Replacements in an antibody Fv against a thioredoxin-like protein

The target is a thioredoxin-like fold domain-containing protein from Salipaludibacillus: MDVKIYINSTINSKLFEKRVSDVMDQLGLQAEFISVDHSKASSQHPFYTPALYIDGNLISSGKVLSKEEILKCFL

The starting Fv, with its heavy chain (HC) and light chain (LC) each numbered sequentially: VH: QVQLQESGPGLVKPSQTLSLTCTVSGYIIPPTSSLNWIRQHPGKGLEWIGYIFNPYSGEYNPSLKSRVTISRDTSKNQFSLKLSSVTAADTAVYYCARLPFMTDYWGQGTLVTVSS VL: DVVMTQSPLSLPVTLGQPASISCRSSQSLLDGNGEVELEWFQQRPGQSPRLLIYGVSKRASGVPDRFSGSGSGTDFTLKISRVEAEDVGVYYCYQEGVAPPTFGQGTKLEIK

Folding the sequences together gives this model.
């Protein structure tokens, strides 16, 4: 299972990063956290940050999902 | 079988650095692990100190942020708290805790007294 | 910082009777999806805290069904339908929806 999170330095990205980390810890899974490091980052990507990809599929874009919503993505 | 245990000096002099280690057994701390320090002043409630949740990210209580560092040592399966420039107001029971989502794991707590 | 205010701070209860503990936040804890990251912890005398309720209303493993949580927005409640002697301790609400996470002041539950 390939879990990727695209984040920047915003408050929303930090909150999402924490929530994903908590759910991954709960499930015994790992995620790759990828920093998008430029002011125009999202214009060249098919997503808004924070973004969640599972097995190459975009699951969430530009939203801060709750831990319960994140958990449901792996059920 | 997962156990957390705080260790460190029980007595620290004012202006010194309080240093505690949480040793984790029955579980190898993965890179994405919700690792917290929480304290409780005598006769008072719980105060969150800070957490780390991956090798690059964490947060600290803003009232303590200038004096606090949380770090981990993967080779020893431990994580640590350093609180600099302590005063008597830092006297408390200190807990380490792993708080992912639907479960929780706490150390037994260790009393640290700040006194000359 | 979000301030979590608990009421009452001291709660004497007769064995077998219900108990209710209120927790109010200084700002809404609703996220953009209508979800809330709020927990309740119990600390029995001389023990470390333990998780009772996560996600406002969901019981952690091993928590008796006499414990229930409810609420949304700014107002949250922990209820014990029938208080038992083992329920003596301090109860804390805890939010992590708005950084930094914060605890309520605690409610001390006592028998009689």
């Amino acid at each position: 299972m390939d879990v990727k999170i695209y984040i920047n330095s915003t408050i929303n990205s930090k909150l999402f990063e924490k929530r994903v980390s908590d759910v991954m810890d709960q499930l015994g899974l790992q995620a790759e956290f990828i920093s998008v490091d430029h002011s125009k980052a999202s214009s060249q990507h098919p997503f808004y940050t924070p973004a969640l990809y599972i097995d190459g599929n975009l699951i969430s874009s530009g939203k801060v999902l709750s831990k319960e919503e994140i958990l449901k993505c792996f059920l | 079988q997962v156990q957390l245990q705080e260790s460190g000096p029980g007595l620290v002099k004012p202006s010194q650095t309080l240093s505690l280690t949480c040793t984790v057994s029955g579980y190898i701390i993965p890179p994405t692990s919700s690792l917290n320090w929480i304290r409780q002043h005598p006769g008072k409630g719980l105060e969150w100190i800070g957490y780390i949740f991956n090798p690059y990210s964490g947060e600290y209580n803003p009232s303590l942020k200038s004096r606090v560092t949380i770090s981990r040592d993967t080779s020893k399966n431990q994580f640590s708290l350093k609180l600099s420039s302590v005063t008597a107001a830092d006297t408390a029971v200190y807990y380490c805790a792993r708080l992912p989502f639907m479960t929780d794991y706490w150390g037994q707590g260790t009393l640290v007294t700040v006194s000359s | 910082d979000v301030v979590m205010t608990q009421s009452p701070l001291s709660l004497p209860v007769t064995l077998g009777q219900p108990a209710s503990i209120s927790c109010r936040s200084s700002q809404s804890l609703l996220d953009g999806n209508g979800e809330v990251e709020l927990e309740w912890f119990q600390q029995r005398p001389g023990q470390s805290p333990r998780l009772l309720i996560y996600g406002v209303s969901k019981r952690a493993s091993g928590v008796p069904d006499r414990f229930s949580g409810s609420g949304s927005g700014t107002d949250f409640t922990l209820k014990i339908s029938r208080v038992e002697a083992e329920d003596v301790g301090v109860y804390y609400c805890y939010q992590e929806g708005v950084a930094p996470p914060t605890f309520g002041q605690g409610t001390k539950l006592e028998i009689k």

All structures and effects described here are a model's predictions, and none has been measured.

1. Does the mutant with HC P to T at position 55, G to T at position 58 and F to L at position 101 lose affinity? No, it is predicted to gain affinity, and becomes the running best. HC T58 adds a backbone hydrogen bond to target K14, while position 55 still makes no steady contact. HC L101 keeps phenylalanine's contacts with target Q26, K67 and L71 but leaves E68. HC S34, F53 and N54 gain packing, perhaps outweighing lost polar bonds at HC Y27 and LC E96.

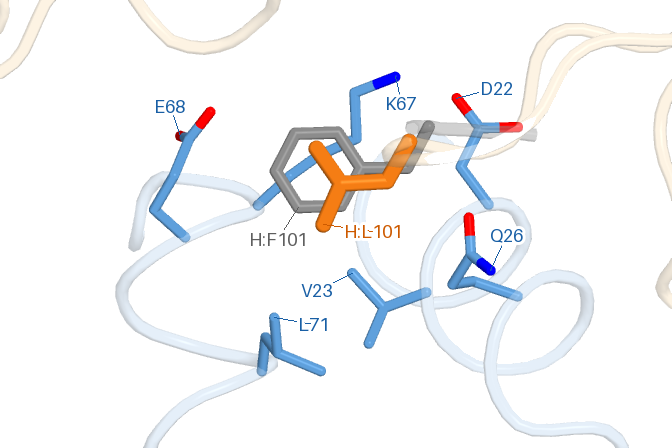
HC F to L at position 101 near target Q26, K67, E68 and L71, with the old side chain gray, the new one orange and target residues blue. These views use one predicted model apiece and draw its polar contacts as dashes; some don't hold up in repeat predictions, and the text doesn't count them.

2. What do HC Y to H at position 51, LC D to T at position 31 and LC G to A at position 97 do to the interaction? Nothing notable is predicted, so the running best stays. HC H51 rests on target K18 as tyrosine does. LC T31 removes a negative charge near target E69 and meets S66, and LC A97's backbone bonds to target R19. Salt bridges to target K14 and R19 go while one to K18 returns, so the changes may cancel.

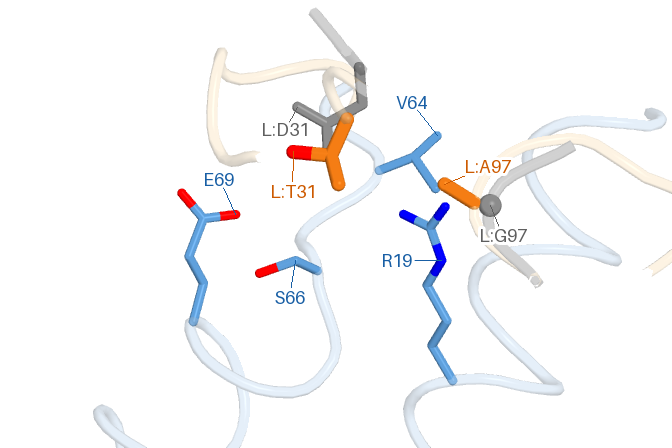
LC D to T at position 31 and G to A at position 97, with target R19, V64, S66 and E69.

3. With HC F to N at position 53, P to A at position 100 and L to F at position 101, does the mutant hold on as well? No, it is predicted to hold far less well, and the model cannot place it reliably. The starting design already has phenylalanine at 101, so suspicion falls on losing the HC F53 ring, which covers target K14, E17, K18 and S21, or HC P100, which lies against target D25 and Q26.

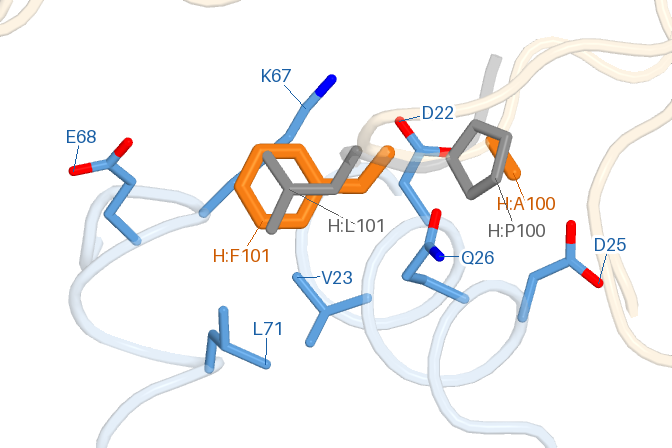
HC L to F at position 101 and P to A at position 100, with target D25, Q26, K67 and L71.

4. Might HC L to Y at position 101 and LC E to N at position 35 make a weaker binder? No, the prediction is a stronger one, and this mutant becomes the running best. HC Y101 packs against target K67, E68 and L71 and hydrogen bonds to E68, which leucine's side chain cannot do. In CDR-L1, N35 turns a like-charge encounter with target E69 into a hydrogen bond. Both plausibly suit this acidic patch, though their shares cannot be separated.

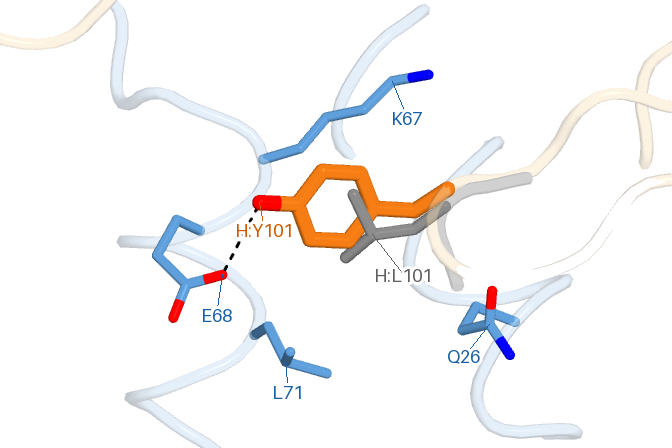
HC L to Y at position 101, with target Q26, K67, E68 and L71.

5. How do HC R to D at position 98, LC N to D at position 33 and LC G to R at position 97 affect affinity? Predicted affinity falls sharply. HC R98's salt bridge with target D25 gives way to two neighboring acids, and LC R97 brings a positive charge close to target R19. These repulsions probably outweigh LC D33's contacts with target K63 and V64.

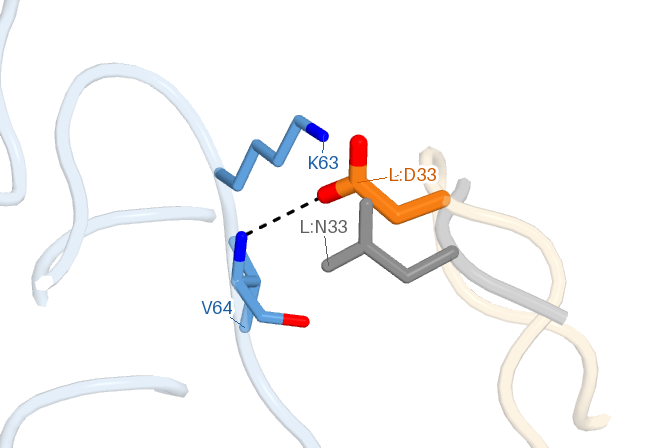
LC N to D at position 33, with target K63 and V64 and the old binder laid onto the new pose.

6. Should we worry about HC F to K at position 53, R to D at position 98 and P to Q at position 100? Yes, binding is predicted to worsen greatly, and no dependable complex emerges. The mutant again gives up the arginine paired with target D25, and swaps a ring beside target K14 and K18 for another positive charge. Either could hurt, as could losing the proline.

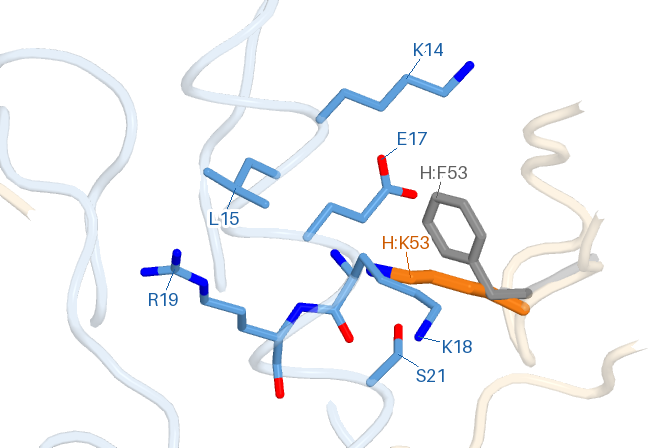
HC F to K at position 53, laid onto the earlier pose beside target K14, E17, K18 and S21.

7. Does the mutant with HC P to G at position 100, Y to L at position 101 and T to N at position 103 lose affinity? Yes, a large loss is predicted. HC G100 gives up proline's packing on target D25 and Q26 and its backbone bond to K67. HC N103 loses both of threonine's hydrogen bonds to target Q26, and HC L101 lacks the bond to target E68. Glycine's flexibility may also unsettle CDR-H3.

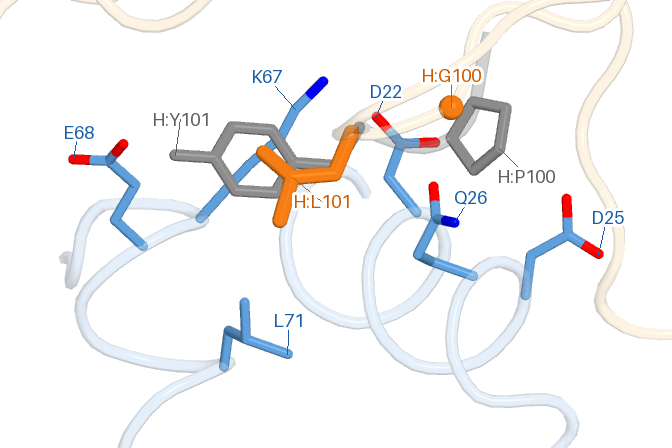
HC Y to L at position 101 and P to G at position 100, with target D25, Q26, K67 and E68.

8. What do HC L to E at position 99 and P to R at position 100 do to the interaction? They loosen it greatly in the model. HC E99 gains a salt bridge with target K67, but HC R100 only grazes target D25 and Q26, and LC E37 loses its bridge to target R19. One new ion pair apparently cannot offset the disturbance around it.

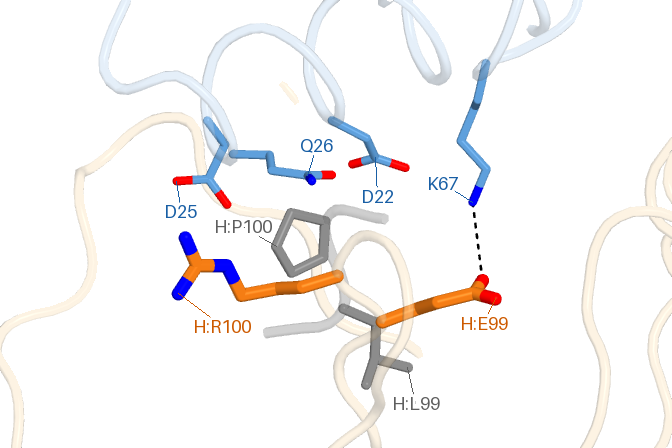
HC P to R at position 100 and L to E at position 99, with target D22, D25, Q26 and K67.

9. With HC T to P at position 32, HC Y to F at position 101 and LC G to Q at position 97, does the mutant hold on as well? No, its predicted hold is much weaker. HC P32 loses threonine's contact with target F33, while LC Q97 keeps the backbone bond to target R19. Lacking the hydroxyl, HC F101 trades target E68 for V23. Its backbone bond to target Q26 disappears along with that of HC M102, suggesting that the loop has shifted.

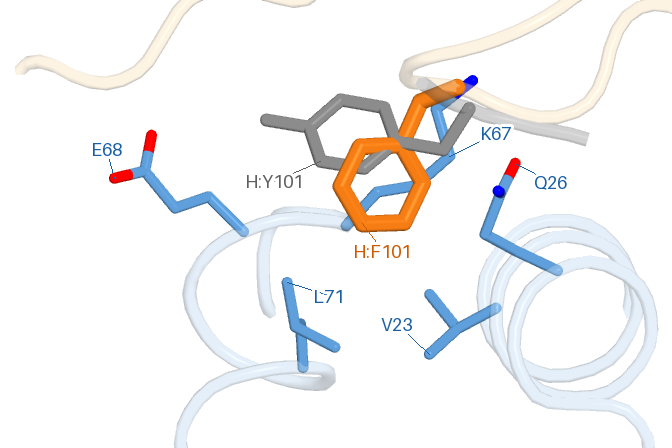
HC Y to F at position 101, with target V23, Q26, K67, E68 and L71.

10. Might HC P to H at position 31 and T to P at position 32 make a weaker binder? No, the two designs are predicted to be about equivalent, and the running best stays. HC H31 only brushes target Q30, as proline does, and HC P32 now packs against target S21 and F33. This proline can apparently fit, which points toward the other two replacements in mutant 9.

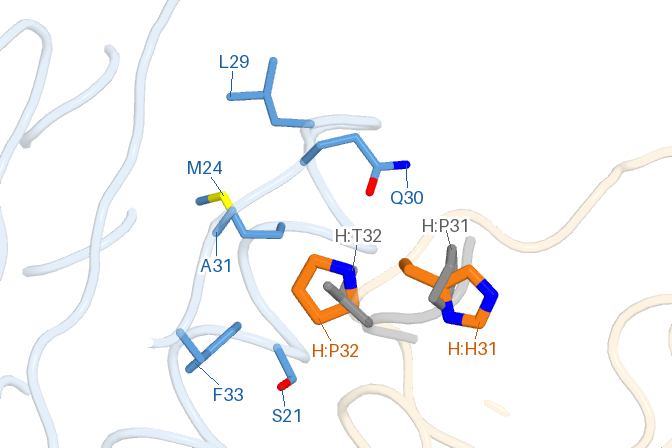
HC T to P at position 32 and P to H at position 31, with target S21, Q30 and F33.

11. How do HC P to I at position 100, LC D to Q at position 31 and LC E to V at position 37 affect affinity? Predicted affinity drops steeply, and the mutant's placement is uncertain. In the running best, LC D31 makes little contact, but LC E37 pairs with target R19 and hydrogen bonds to the backbone of target K67. Valine's side chain can do neither, a likely cost alongside the loss of HC P100.

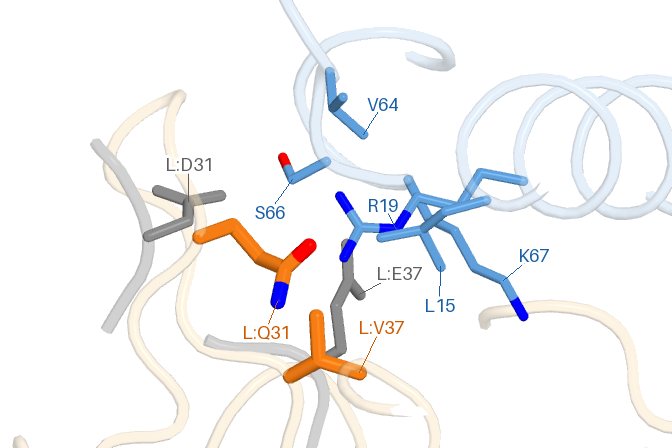
LC E to V at position 37 and D to Q at position 31, laid onto the earlier pose beside target R19, S66 and K67.

12. Should we worry about HC S to T at position 57 and L to E at position 99? Yes, binding is predicted to worsen. HC T57 loses serine's hydrogen bond to target E17, perhaps because of its extra methyl group, and HC F53 slips off target K14. This time HC E99 forms no salt bridge, so its charge has no clear partner.

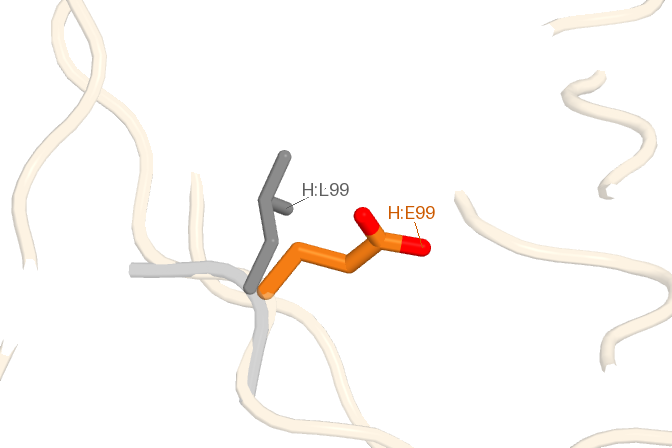
HC L to E at position 99, with no target residue close enough to be drawn.

13. Does the mutant with HC P to R at position 100, Y to L at position 101 and T to S at position 103 lose affinity? Yes, a loss is predicted. Unlike in mutant 8, HC R100 keeps proline's contacts and adds a salt bridge and a hydrogen bond to target D25. The likelier costs are HC L101 missing target E68 and HC S103 losing both bonds to target Q26.

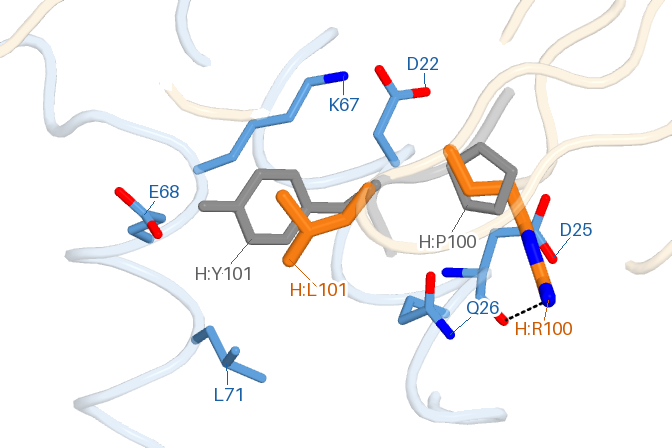
HC Y to L at position 101 and P to R at position 100, with target D25, Q26, K67 and E68.

14. What do HC F to L at position 53 and P to R at position 100 do to the interaction? It is predicted to hold about steady, and the running best stays. HC R100 again pairs with target D25. HC L53 still covers target E17 and K18 but leaves K14, and HC T55 takes over from HC N54 at target E17 and F33. Both replacements may be tolerated, or one may compensate for the other.

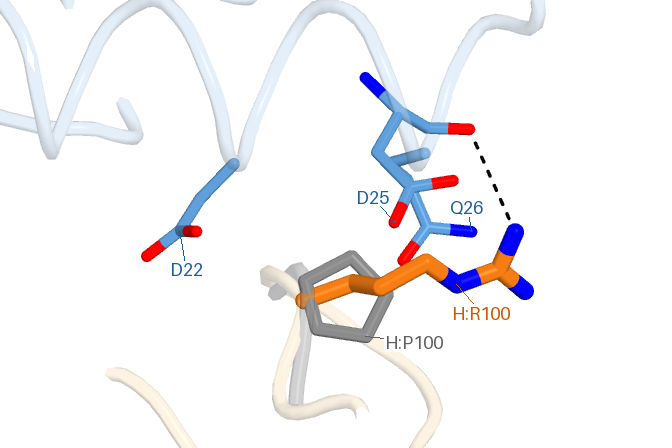
HC P to R at position 100, with target D22, D25 and Q26.

15. With HC N to Y at position 54 and Y to Q at position 101, does the mutant hold on as well? No, it is expected to hold far less well, and the model settles on no trustworthy arrangement. Tyrosine may be too bulky where HC N54 bonds to target E17 and touches F33. Glutamine, in turn, lacks the ring that lies against target K67, E68 and L71.

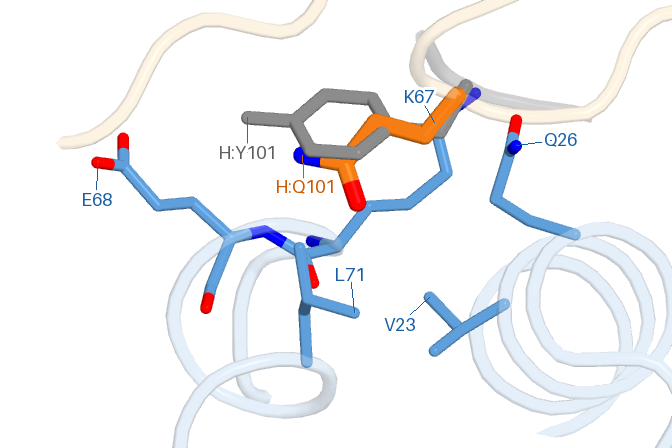
HC Y to Q at position 101, with target Q26, K67, E68 and L71.

The best design overall is mutant 4, which carries HC T55, T58 and Y101 and LC N35. It is predicted to bind far better than the starting design, with a confidently modelled interface.

Its sequence is: VH: QVQLQESGPGLVKPSQTLSLTCTVSGYIIPPTSSLNWIRQHPGKGLEWIGYIFNTYSTEYNPSLKSRVTISRDTSKNQFSLKLSSVTAADTAVYYCARLPYMTDYWGQGTLVTVSS VL: DVVMTQSPLSLPVTLGQPASISCRSSQSLLDGNGNVELEWFQQRPGQSPRLLIYGVSKRASGVPDRFSGSGSGTDFTLKISRVEAEDVGVYYCYQEGVAPPTFGQGTKLEIK

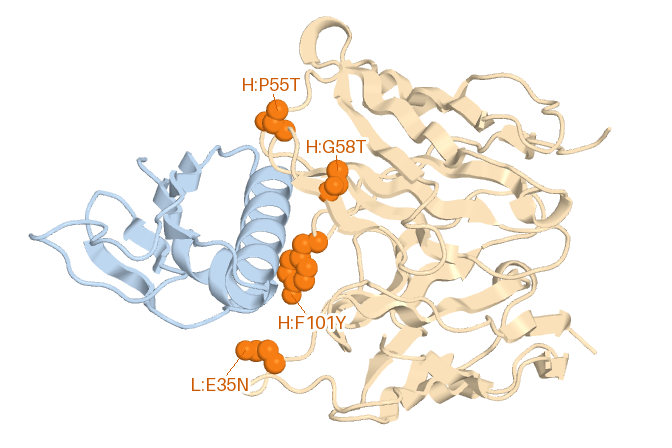
The final complex, with the target pale blue, the binder pale orange and the side chains that differ from the start as orange spheres.

What does this target want from a binder? Since every mutant combines replacements, the preferences at single positions are inferences. In CDR-H3, the predictions favor a positive HC R98 against target D25, and HC Y101, M102 and T103 hydrogen bonding to target Q26. HC position 101 suits a large hydrophobic side chain against target K67 and L71, ideally with a hydroxyl for E68. HC position 100 suits proline, with arginine tolerated in one combination.

In CDR-H2, the predictions favor a hydrophobic HC position 53 over target E17 and K18, small polar HC N54 and S57 for E17, and the backbone bond from HC T58 to target K14. On the light chain, they favor an acid at position 37 for target R19 and a neutral amide at position 35 for target E69.

They disfavor acids at HC positions 98 and 99, a positive charge beside target R19, polar replacements at HC position 53, and changes that break the hydrogen bonds to target Q26.